Designing an antibody Fv against a head-tail adaptor protein

The target is a head-tail adaptor protein, or possibly one domain of it. The site spans its N-terminal loop, an exposed strand, a short helix and a loop near the C-terminus.

Target sequence: MDAGKLDTRVEVRRLTKTADTYGGYTSTTATASTIWAYKRETSGDISQENGKRRRELDIELIVRQKTADTILNTDLLKIENVSGEYRINGKFESDYKYFTTIKATKID

Starting heavy (HC) and light (LC) variable domains: VH: EVQLVESGGGLVQPGGSLRLSCAASGFTVSNYEMHWVRQAPGKGLEWVASISLGFNYISYADSVKGRFTISADTSKNTAYLQMNSLRAEDTAVYYCARTLQETIRLEIPGNGIGYWGQGTLVTVSS VL: DIQMTQSPSSLSASVGDRVTITCRASQSIFNFLAWYQQKPGKAPKLLIYSASTLQSGVPSRFSGSRSGTDFTLTISSLQPEDFATYYCQQDFSKQDTFGQGTKVEIK

Backbone model:
């Protein structure tokens, strides 16, 4: 990892099913964890797309591998001071040892 | 008052097995990251394993992978270290320890190991 | 794996001396570092967490700092009870590692 900072706080949001007294389940979405990440803007040709809108829709979060192992691909991500939630497109090896790149897209 | 009480240490032959227990009181083990750290006689500290139930996370030192298993039983508020295929180099005082701060679903950089038991001696002798 | 290299491995000092112990990480670990003191026959004691934050009840003569991959524990005025072995520890990677330790002895 270069000199970048893990300074972005991210809530990991998870669907949880809880058994009720009647043999069924109730479903809630709750914060499973709060983590630190390095937020990297998606590279792209701003002339072909609204640069601000694209950077808000598609993002990359660089996290420790240890952190990535605690996150399910079905989890949603809520980035501090950013409206809305993101779905995880995938987790990919980073160029840097001990890091994982999470690619995510804002939910419409 | 936070207390960690290790038990299960003793003398064992190479290839044998032991199970260490860490009975916790004054806190709930599922809210913290729990550690086993060992120290061979006259040597430095060596991290062995960690478990965080809140983060659904387990990790091992390379020297013990495949031989040791860390676990926790929330109903008994107890952490465990199952040690199999023991070797002479596993001889050490084994500490059970807890992170300083509550880590229930919150990542804390360099949280530190704030509470330690008194240790239990494991001797592996041929 | 992330290597933590402590220096010196031992030092001799007098009461009142300023003591500096360095830990170097083999790569950036940001502030994922803690410092410990251990006296013979005792469990380690946490001094510093998150690289520079002093644990409650630890005397203010202890401080921690970071410069890149170099971490420093400083004792501004060594006291008789400070003769001990000191360890750094990283928790950045999946495998925690301790430095090899620095023994501080009476001169």
């Amino acid at each position: 990892m270069d000199a970048g900072k893990l300074d972005t706080r991210v809530e990991v949001r998870r669907l949880t099913k809880t058994a009720d007294t009647y043999g069924g389940y109730t479903s809630t979405t709750a914060t499973a964890s709060t983590i630190w990440a390095y937020k990297r803007e998606t590279s792209g040709d701003i002339s072909q797309e609204n640069g601000k809108r694209r950077r808000e829709l598609d993002i990359e979060l660089i996290v420790r591998q240890k952190t990535a192992d605690t996150i399910l691909n079905t989890d949603l991500l809520k980035i501090e001071n950013v409206s809305g939630e993101y779905r995880i497109n995938g987790k990919f090896e980073s160029d840097y040892k001990y890091f994982t790149t999470i690619k995510a897209t804002k939910i419409d | 008052e936070v207390q960690l009480v290790e038990s299960g240490g003793g003398l064992v032959q190479p290839g044998g097995s032991l199970r260490l227990s860490c009975a916790a009181s004054g806190f709930t083990v599922s809210n913290y990251e729990m550690h086993w750290v060992r120290q061979a006689p006259g040597k430095g500290l060596e991290w062995v394993a960690s478990i965080s139930l809140g983060f659904n996370y387990i990790s091992y030192a390379d020297s013990v992978k495949g031989r040791f298993t860390i676990s926790a039983d929330t109903s008994k508020n107890t952490a465990y270290l199952q040690m199999n295929s023991l070797r002479a180099e596993d001889t050490a005082v084994y500490y059970c320890a807890r992170t300083l701060q509550e880590t229930i679903r919150l990542e804390i950089p360099g949280n530190g190991i704030g509470y330690w038991g008194q240790g239990t001696l494991v001797t592996v002798s041929s | 794996d992330i290597q933590m290299t402590q220096s010196p491995s031992s030092l001799s000092a007098s009461v009142g001396d300023r003591v500096t112990i360095t830990c170097r990480a083999s790569q950036s670990i940001f502030n994922f570092l803690a410092w410990y003191q251990q006296k013979p026959g005792k469990a380690p004691k946490l001094l510093i967490y998150s690289a520079s934050t002093l644990q409650s009840g630890v005397p203010s003569r202890f401080s921690g700092s970071r410069s890149g991959t170099d971490f420093t524990l400083t004792i501004s005025s060594l006291q008789p009870e400070d003769f001990a072995t000191y360890y750094c520890q990283q928790d950045f990677s999946k495998q925690d590692t301790f430095g090899q330790g620095t023994k501080v002895e009476i001169k």

All structures and binding changes here are computed, not measured. Numbering is sequential along each chain, and residues without HC or LC belong to the target. Each design is built on and compared with the template, the best design so far.

Mutating LC F to L at position 30 and F to Y at position 92 leaves a much weaker predicted binder. In the template, LC F30 in CDR-L1 rests against M1, G4, L6 and F99, while LC F92 in CDR-L3 contacts R64 and F99. The mutant has no reliable pose, so the cause is unclear.

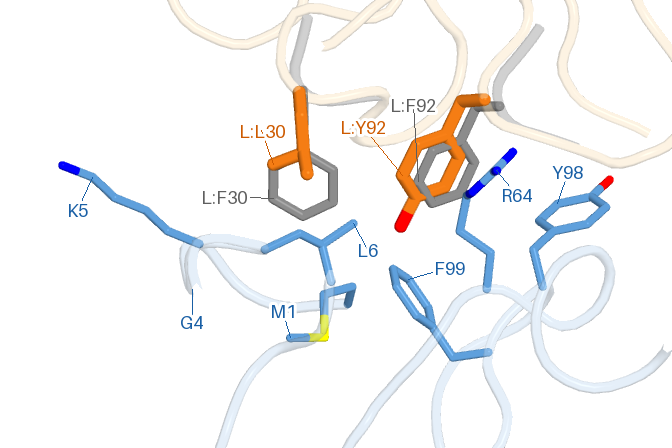
LC F to L at 30 and F to Y at 92, overlaid on the template pose near L6, R64 and F99, with old side chains gray, new ones orange and target residues blue. In every panel, a dashed line is a polar contact in that particular model; the text follows the consensus of the predictions, so the two can differ.

Next are LC F to W at position 30 and D to S at position 96. Predicted verdict: a large loss. Tryptophan may crowd the N-terminal loop, and LC D96, though it only grazes K66, may offer useful charge. No dependable pose settles the question.

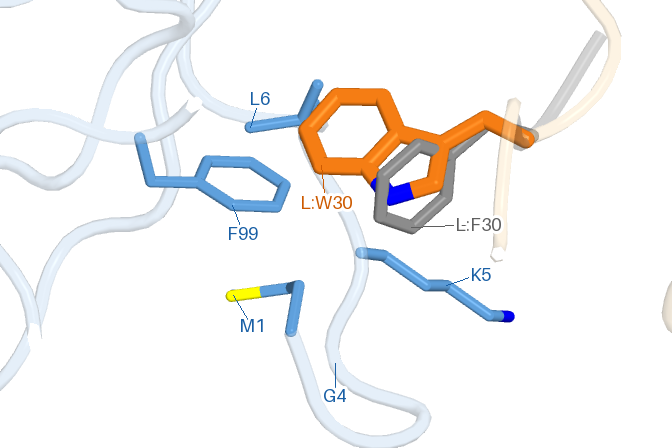
LC F to W at 30, overlaid on the template pose near M1, G4, L6 and F99.

With LC F to E at position 30 and F to Y at position 32, the binder is expected to bind more tightly. LC E30 gives up M1 and F99 but keeps G4 and L6 and hydrogen-bonds to the K5 backbone, suggesting that this loop welcomes an acceptor. LC Y32 loses L6 but stays against R64, and LC Q27 gains a hydrogen bond to the K97 backbone. The pair enters the template.

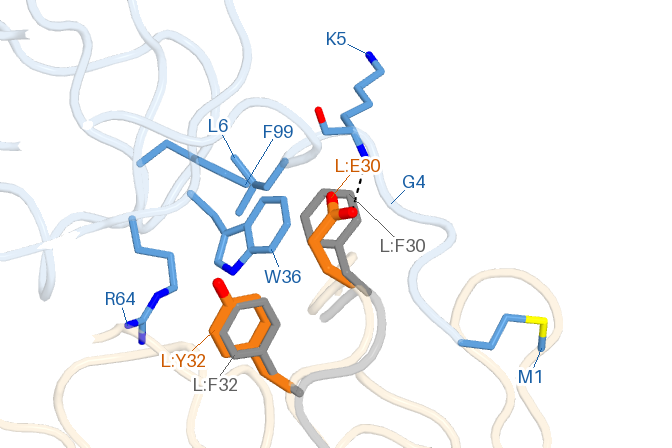
LC F to E at 30 and F to Y at 32, with G4, K5, L6 and R64.

After LC Y to F at position 32 and F to R at position 92, predicted affinity falls sharply. LC F92 lies against R64, Y98 and F99, and its backbone hydrogen-bonds to R64. Arginine here could repel R64, though the modelled pose is too uncertain to tell.

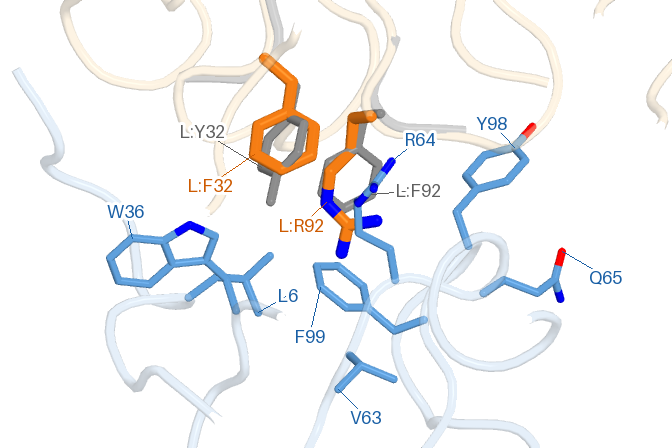
LC Y to F at 32 and F to R at 92, overlaid on the template pose near R64, Y98 and F99.

Changing HC E to R at position 107 and LC K to Y at position 94 yields a far weaker predicted binder. HC E107 in CDR-H3 forms a salt bridge with R64 and hydrogen bonds with T34, W36 and T67, while LC K94 pairs with D69. The mutations remove both charge pairs, which may be why no convincing pose emerges.

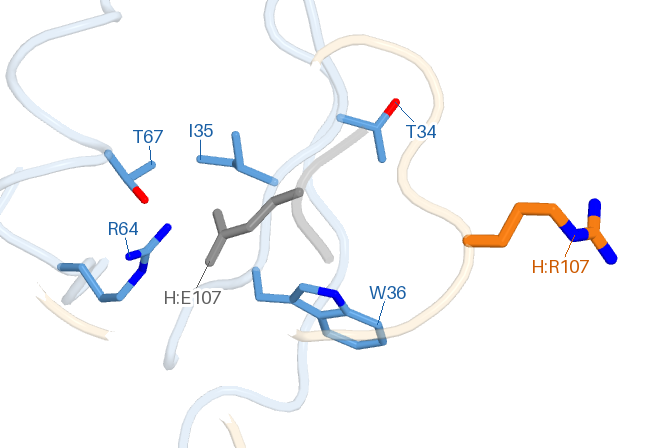
HC E to R at 107, overlaid on the template pose near T34, W36, R64 and T67.

For HC L to N at position 106 and LC F to A at position 92, the computed verdict is a large loss. The pose is unreliable, but asparagine probably gives up the leucine's nonpolar contact with T34, and alanine cannot span R64, Y98 and F99.

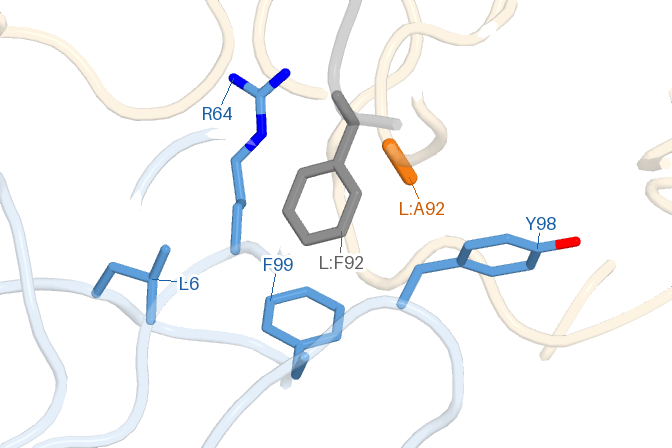
LC F to A at 92, with L6, R64, Y98 and F99.

With LC Y to F at position 32 and G replacing F at position 92, binding is expected to be much looser. No firm pose results. Both ring edges change around R64, but since the starting design has LC F32, losing the whole side chain at LC 92 is the likelier cause.

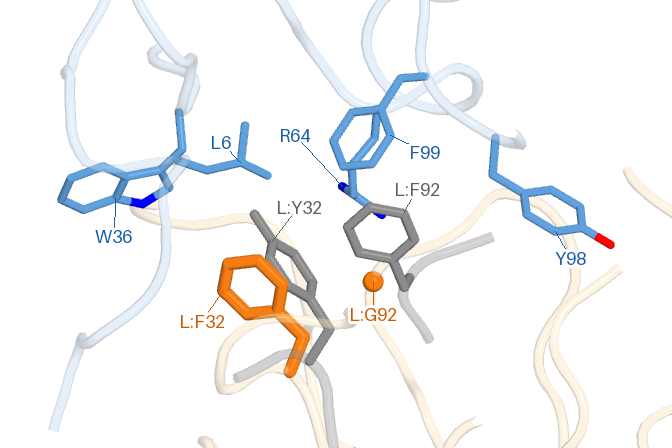
LC Y to F at 32 and F to G at 92, overlaid on the template pose near R64, Y98 and F99.

As a result of LC Y to W at position 32 and F to W at position 92, predicted affinity drops steeply. Both template rings press on R64, and two larger ones may not fit there, although the uncertain pose cannot confirm it.

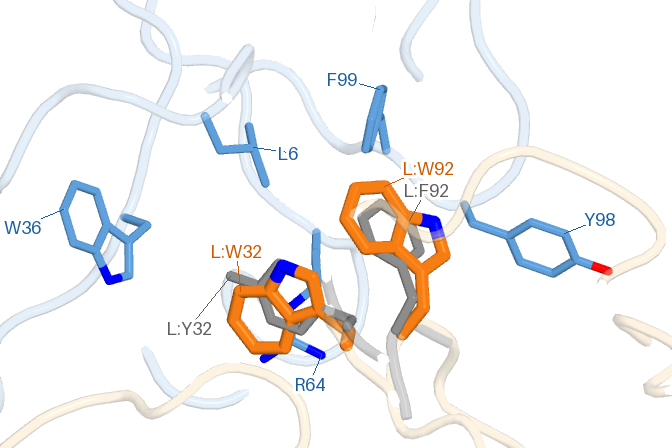
LC Y to W at 32 and F to W at 92, with L6, R64, Y98 and F99.

Mutating HC R to M at position 105 and LC Q to S at position 27 gives a stronger predicted binder. HC M105 keeps the arginine's main-chain hydrogen bond to T34. LC S27 loses the bond to K97 and only brushes Y98. These contacts do not explain the gain, though shedding positive charge may suit a site rich in basic residues. Both mutations carry forward.

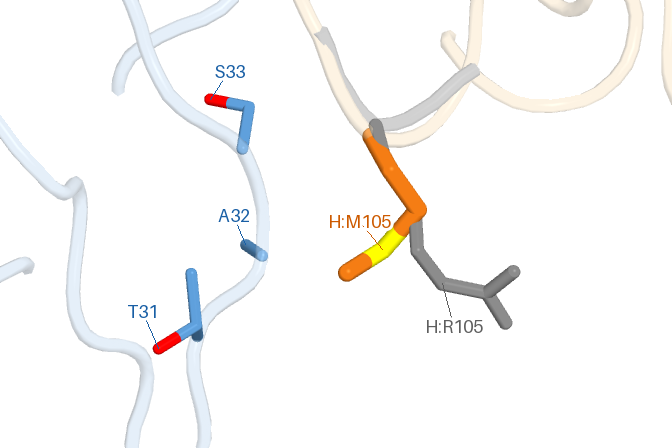
HC R to M at 105, beside T31, A32 and S33.

The next design has LC E to Y at position 30 and Y to Q at position 32. Predicted verdict: a heavy loss, with no trustworthy pose. LC E30 now bonds to the backbone of G4, K5 and L6, which tyrosine is unlikely to match, and glutamine removes the ring beside R64.

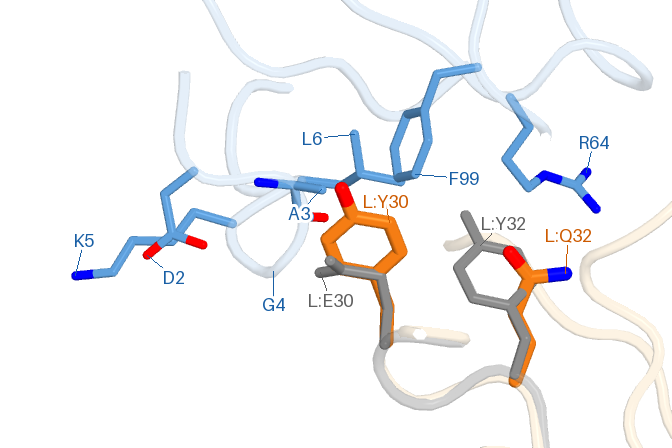
LC E to Y at 30 and Y to Q at 32, overlaid on the template pose near G4, K5, L6 and R64.

With HC F to Y at position 55 and LC S to Q at position 93, the binder is expected to bind about as tightly. The CDR-H2 ring trades T70 for S33, and LC Q93 only skims K66 and Y98, where serine sat against Y98. New contacts from HC M105 to A32 and HC E107 to R64 bring no net benefit, and the template stays.

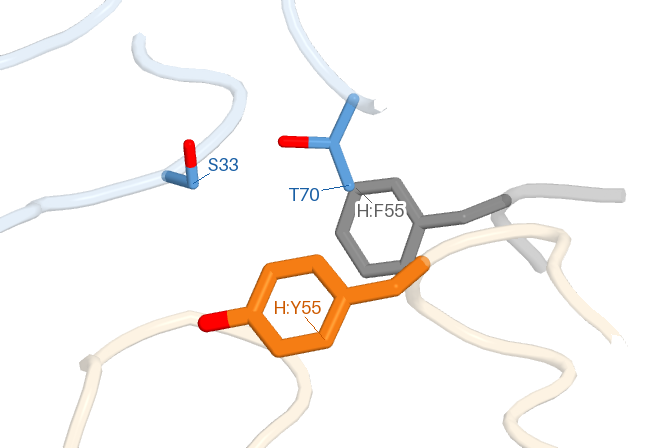
HC F to Y at 55, with S33 and T70.

Following HC E to N at position 107 and LC S to N at position 28, predicted affinity decreases greatly. HC N107 keeps its main-chain bond to T34 and has a backbone bond to W36, but loses the R64 salt bridge, the T67 bond and the packing on I35 and W36. LC 28, previously without a steady contact, gains a bond to the M1 backbone that apparently cannot compensate.

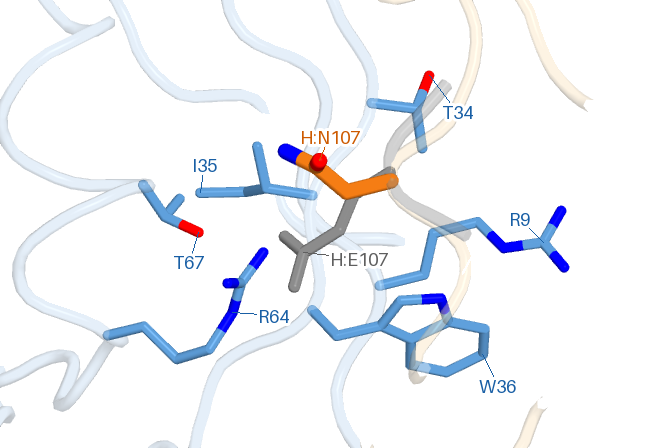
HC E to N at 107, with T34, I35, W36, R64 and T67.

Changing HC L to V at position 106 and LC D to S at position 91 leaves a stronger predicted binder. Valine only grazes R9 and T34, where leucine packed against T34, and LC S91 retains the backbone bond to R64. HC M105 gains contact with A32, and LC S27 with Y98. The smaller side chains may let the loops settle closer, and both join the template.

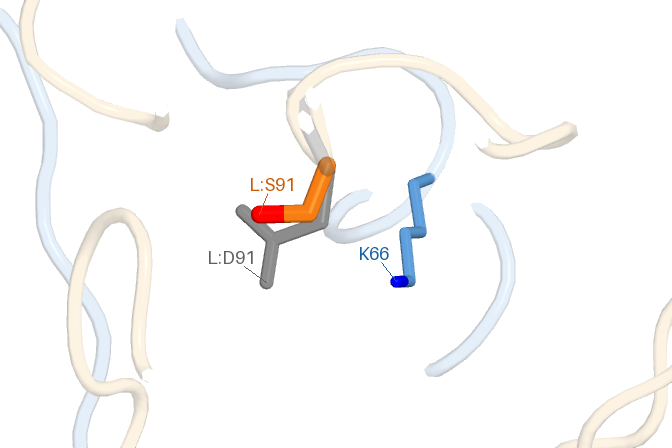
LC D to S at 91, with K66.

For HC E to N at position 107 with LC S to Q at position 93, the predicted verdict is a large loss. There is no reliable pose. LC Q93 was tolerated earlier, so suspicion falls on losing the carboxylate that engages R64 and T67.

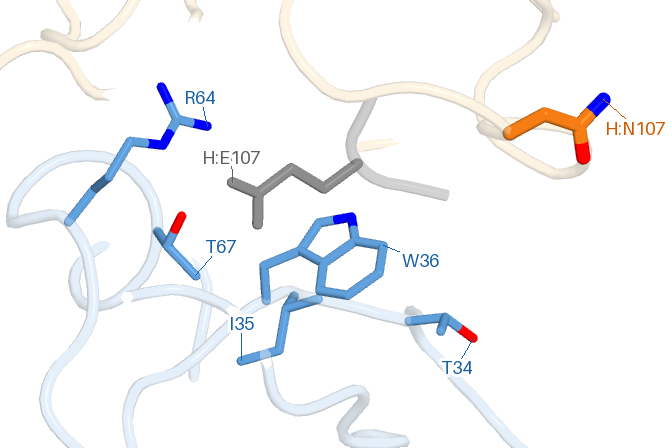
HC E to N at 107, overlaid on the template pose near T34, W36, R64 and T67.

With LC E to Y at position 30 and K to L at position 94, the binder is expected to bind far less tightly. LC Y30 touches D2, L6 and F99 but loses the bonds to the K5 and L6 backbone. LC L94 still contacts Q65 and K66 but cannot pair with D69. HC F55 and HC E107 also lose contacts. Packing seems a poor substitute for these polar links.

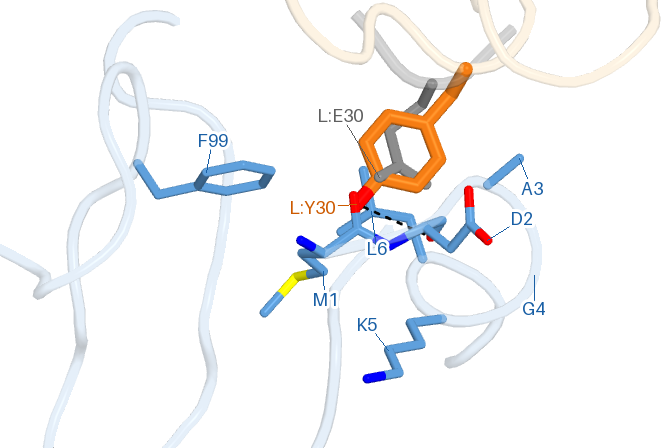
LC E to Y at 30, with D2, K5, L6 and F99.

As a result of HC E to F at position 33 and E to D at position 107, predicted affinity decreases sharply. HC 33 in CDR-H1 loses its K66 salt bridge and makes no steady contact. HC D107 keeps R64 and T67, but its backbone bonds to R9, T34 and W36 disappear. HC M105 loses A32 and T34, and HC P109 loses W36, despite new contacts at T31, A32 and D69. The shorter acid may pull CDR-H3 out of register, though the lost salt bridge could matter as much.

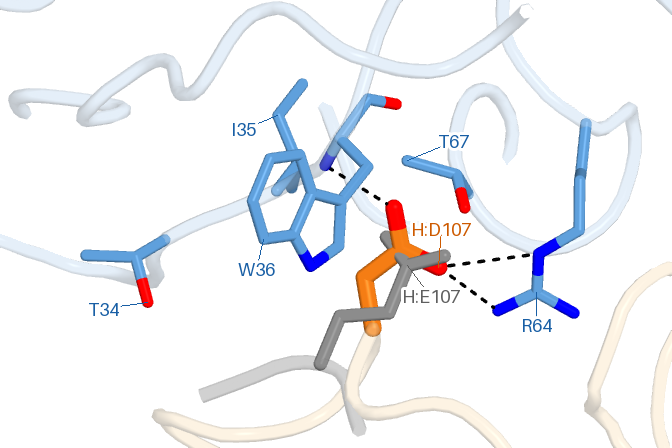
HC E to D at 107, with T34, I35, W36, R64 and T67.

The best design combines HC M105 and V106 with LC S27, E30, Y32 and S91. It has a confidently modelled interface and is predicted to bind far better than the start.

Final sequences: VH: EVQLVESGGGLVQPGGSLRLSCAASGFTVSNYEMHWVRQAPGKGLEWVASISLGFNYISYADSVKGRFTISADTSKNTAYLQMNSLRAEDTAVYYCARTLQETIMVEIPGNGIGYWGQGTLVTVSS VL: DIQMTQSPSSLSASVGDRVTITCRASSSIENYLAWYQQKPGKAPKLLIYSASTLQSGVPSRFSGSRSGTDFTLTISSLQPEDFATYYCQQSFSKQDTFGQGTKVEIK

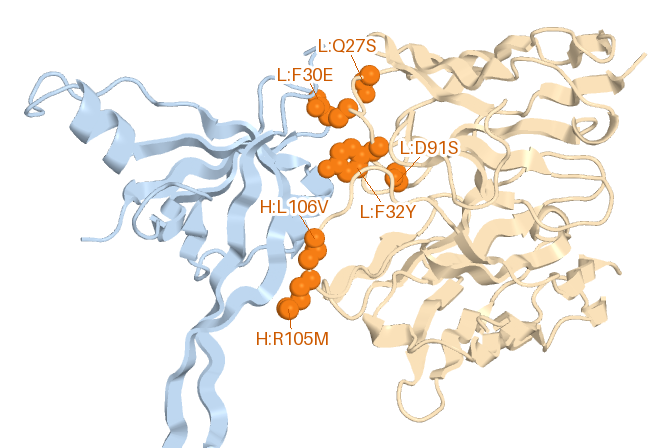
The final complex, with the target pale blue, the binder pale orange and side chains that differ from the start as orange spheres.

Since mutations came in pairs, advice on single positions is inference. The predictions favor an interface centered on R64, with glutamate at HC 107 for the salt bridge, tyrosine at LC 32, and phenylalanine at LC 92 reaching L6, Y98 and F99. They favor glutamate at LC 30 facing the N-terminal backbone, CDR-H3 main-chain pairing with T34, and keeping the charge pairs of HC E33 with K66 and LC K94 with D69. Methionine suits HC 105, and small neutral side chains suit HC 106, LC 27 and LC 91. They disfavor replacing HC E107, even with aspartate, replacing LC F92, even with another aromatic, and putting bulky rings at LC 30.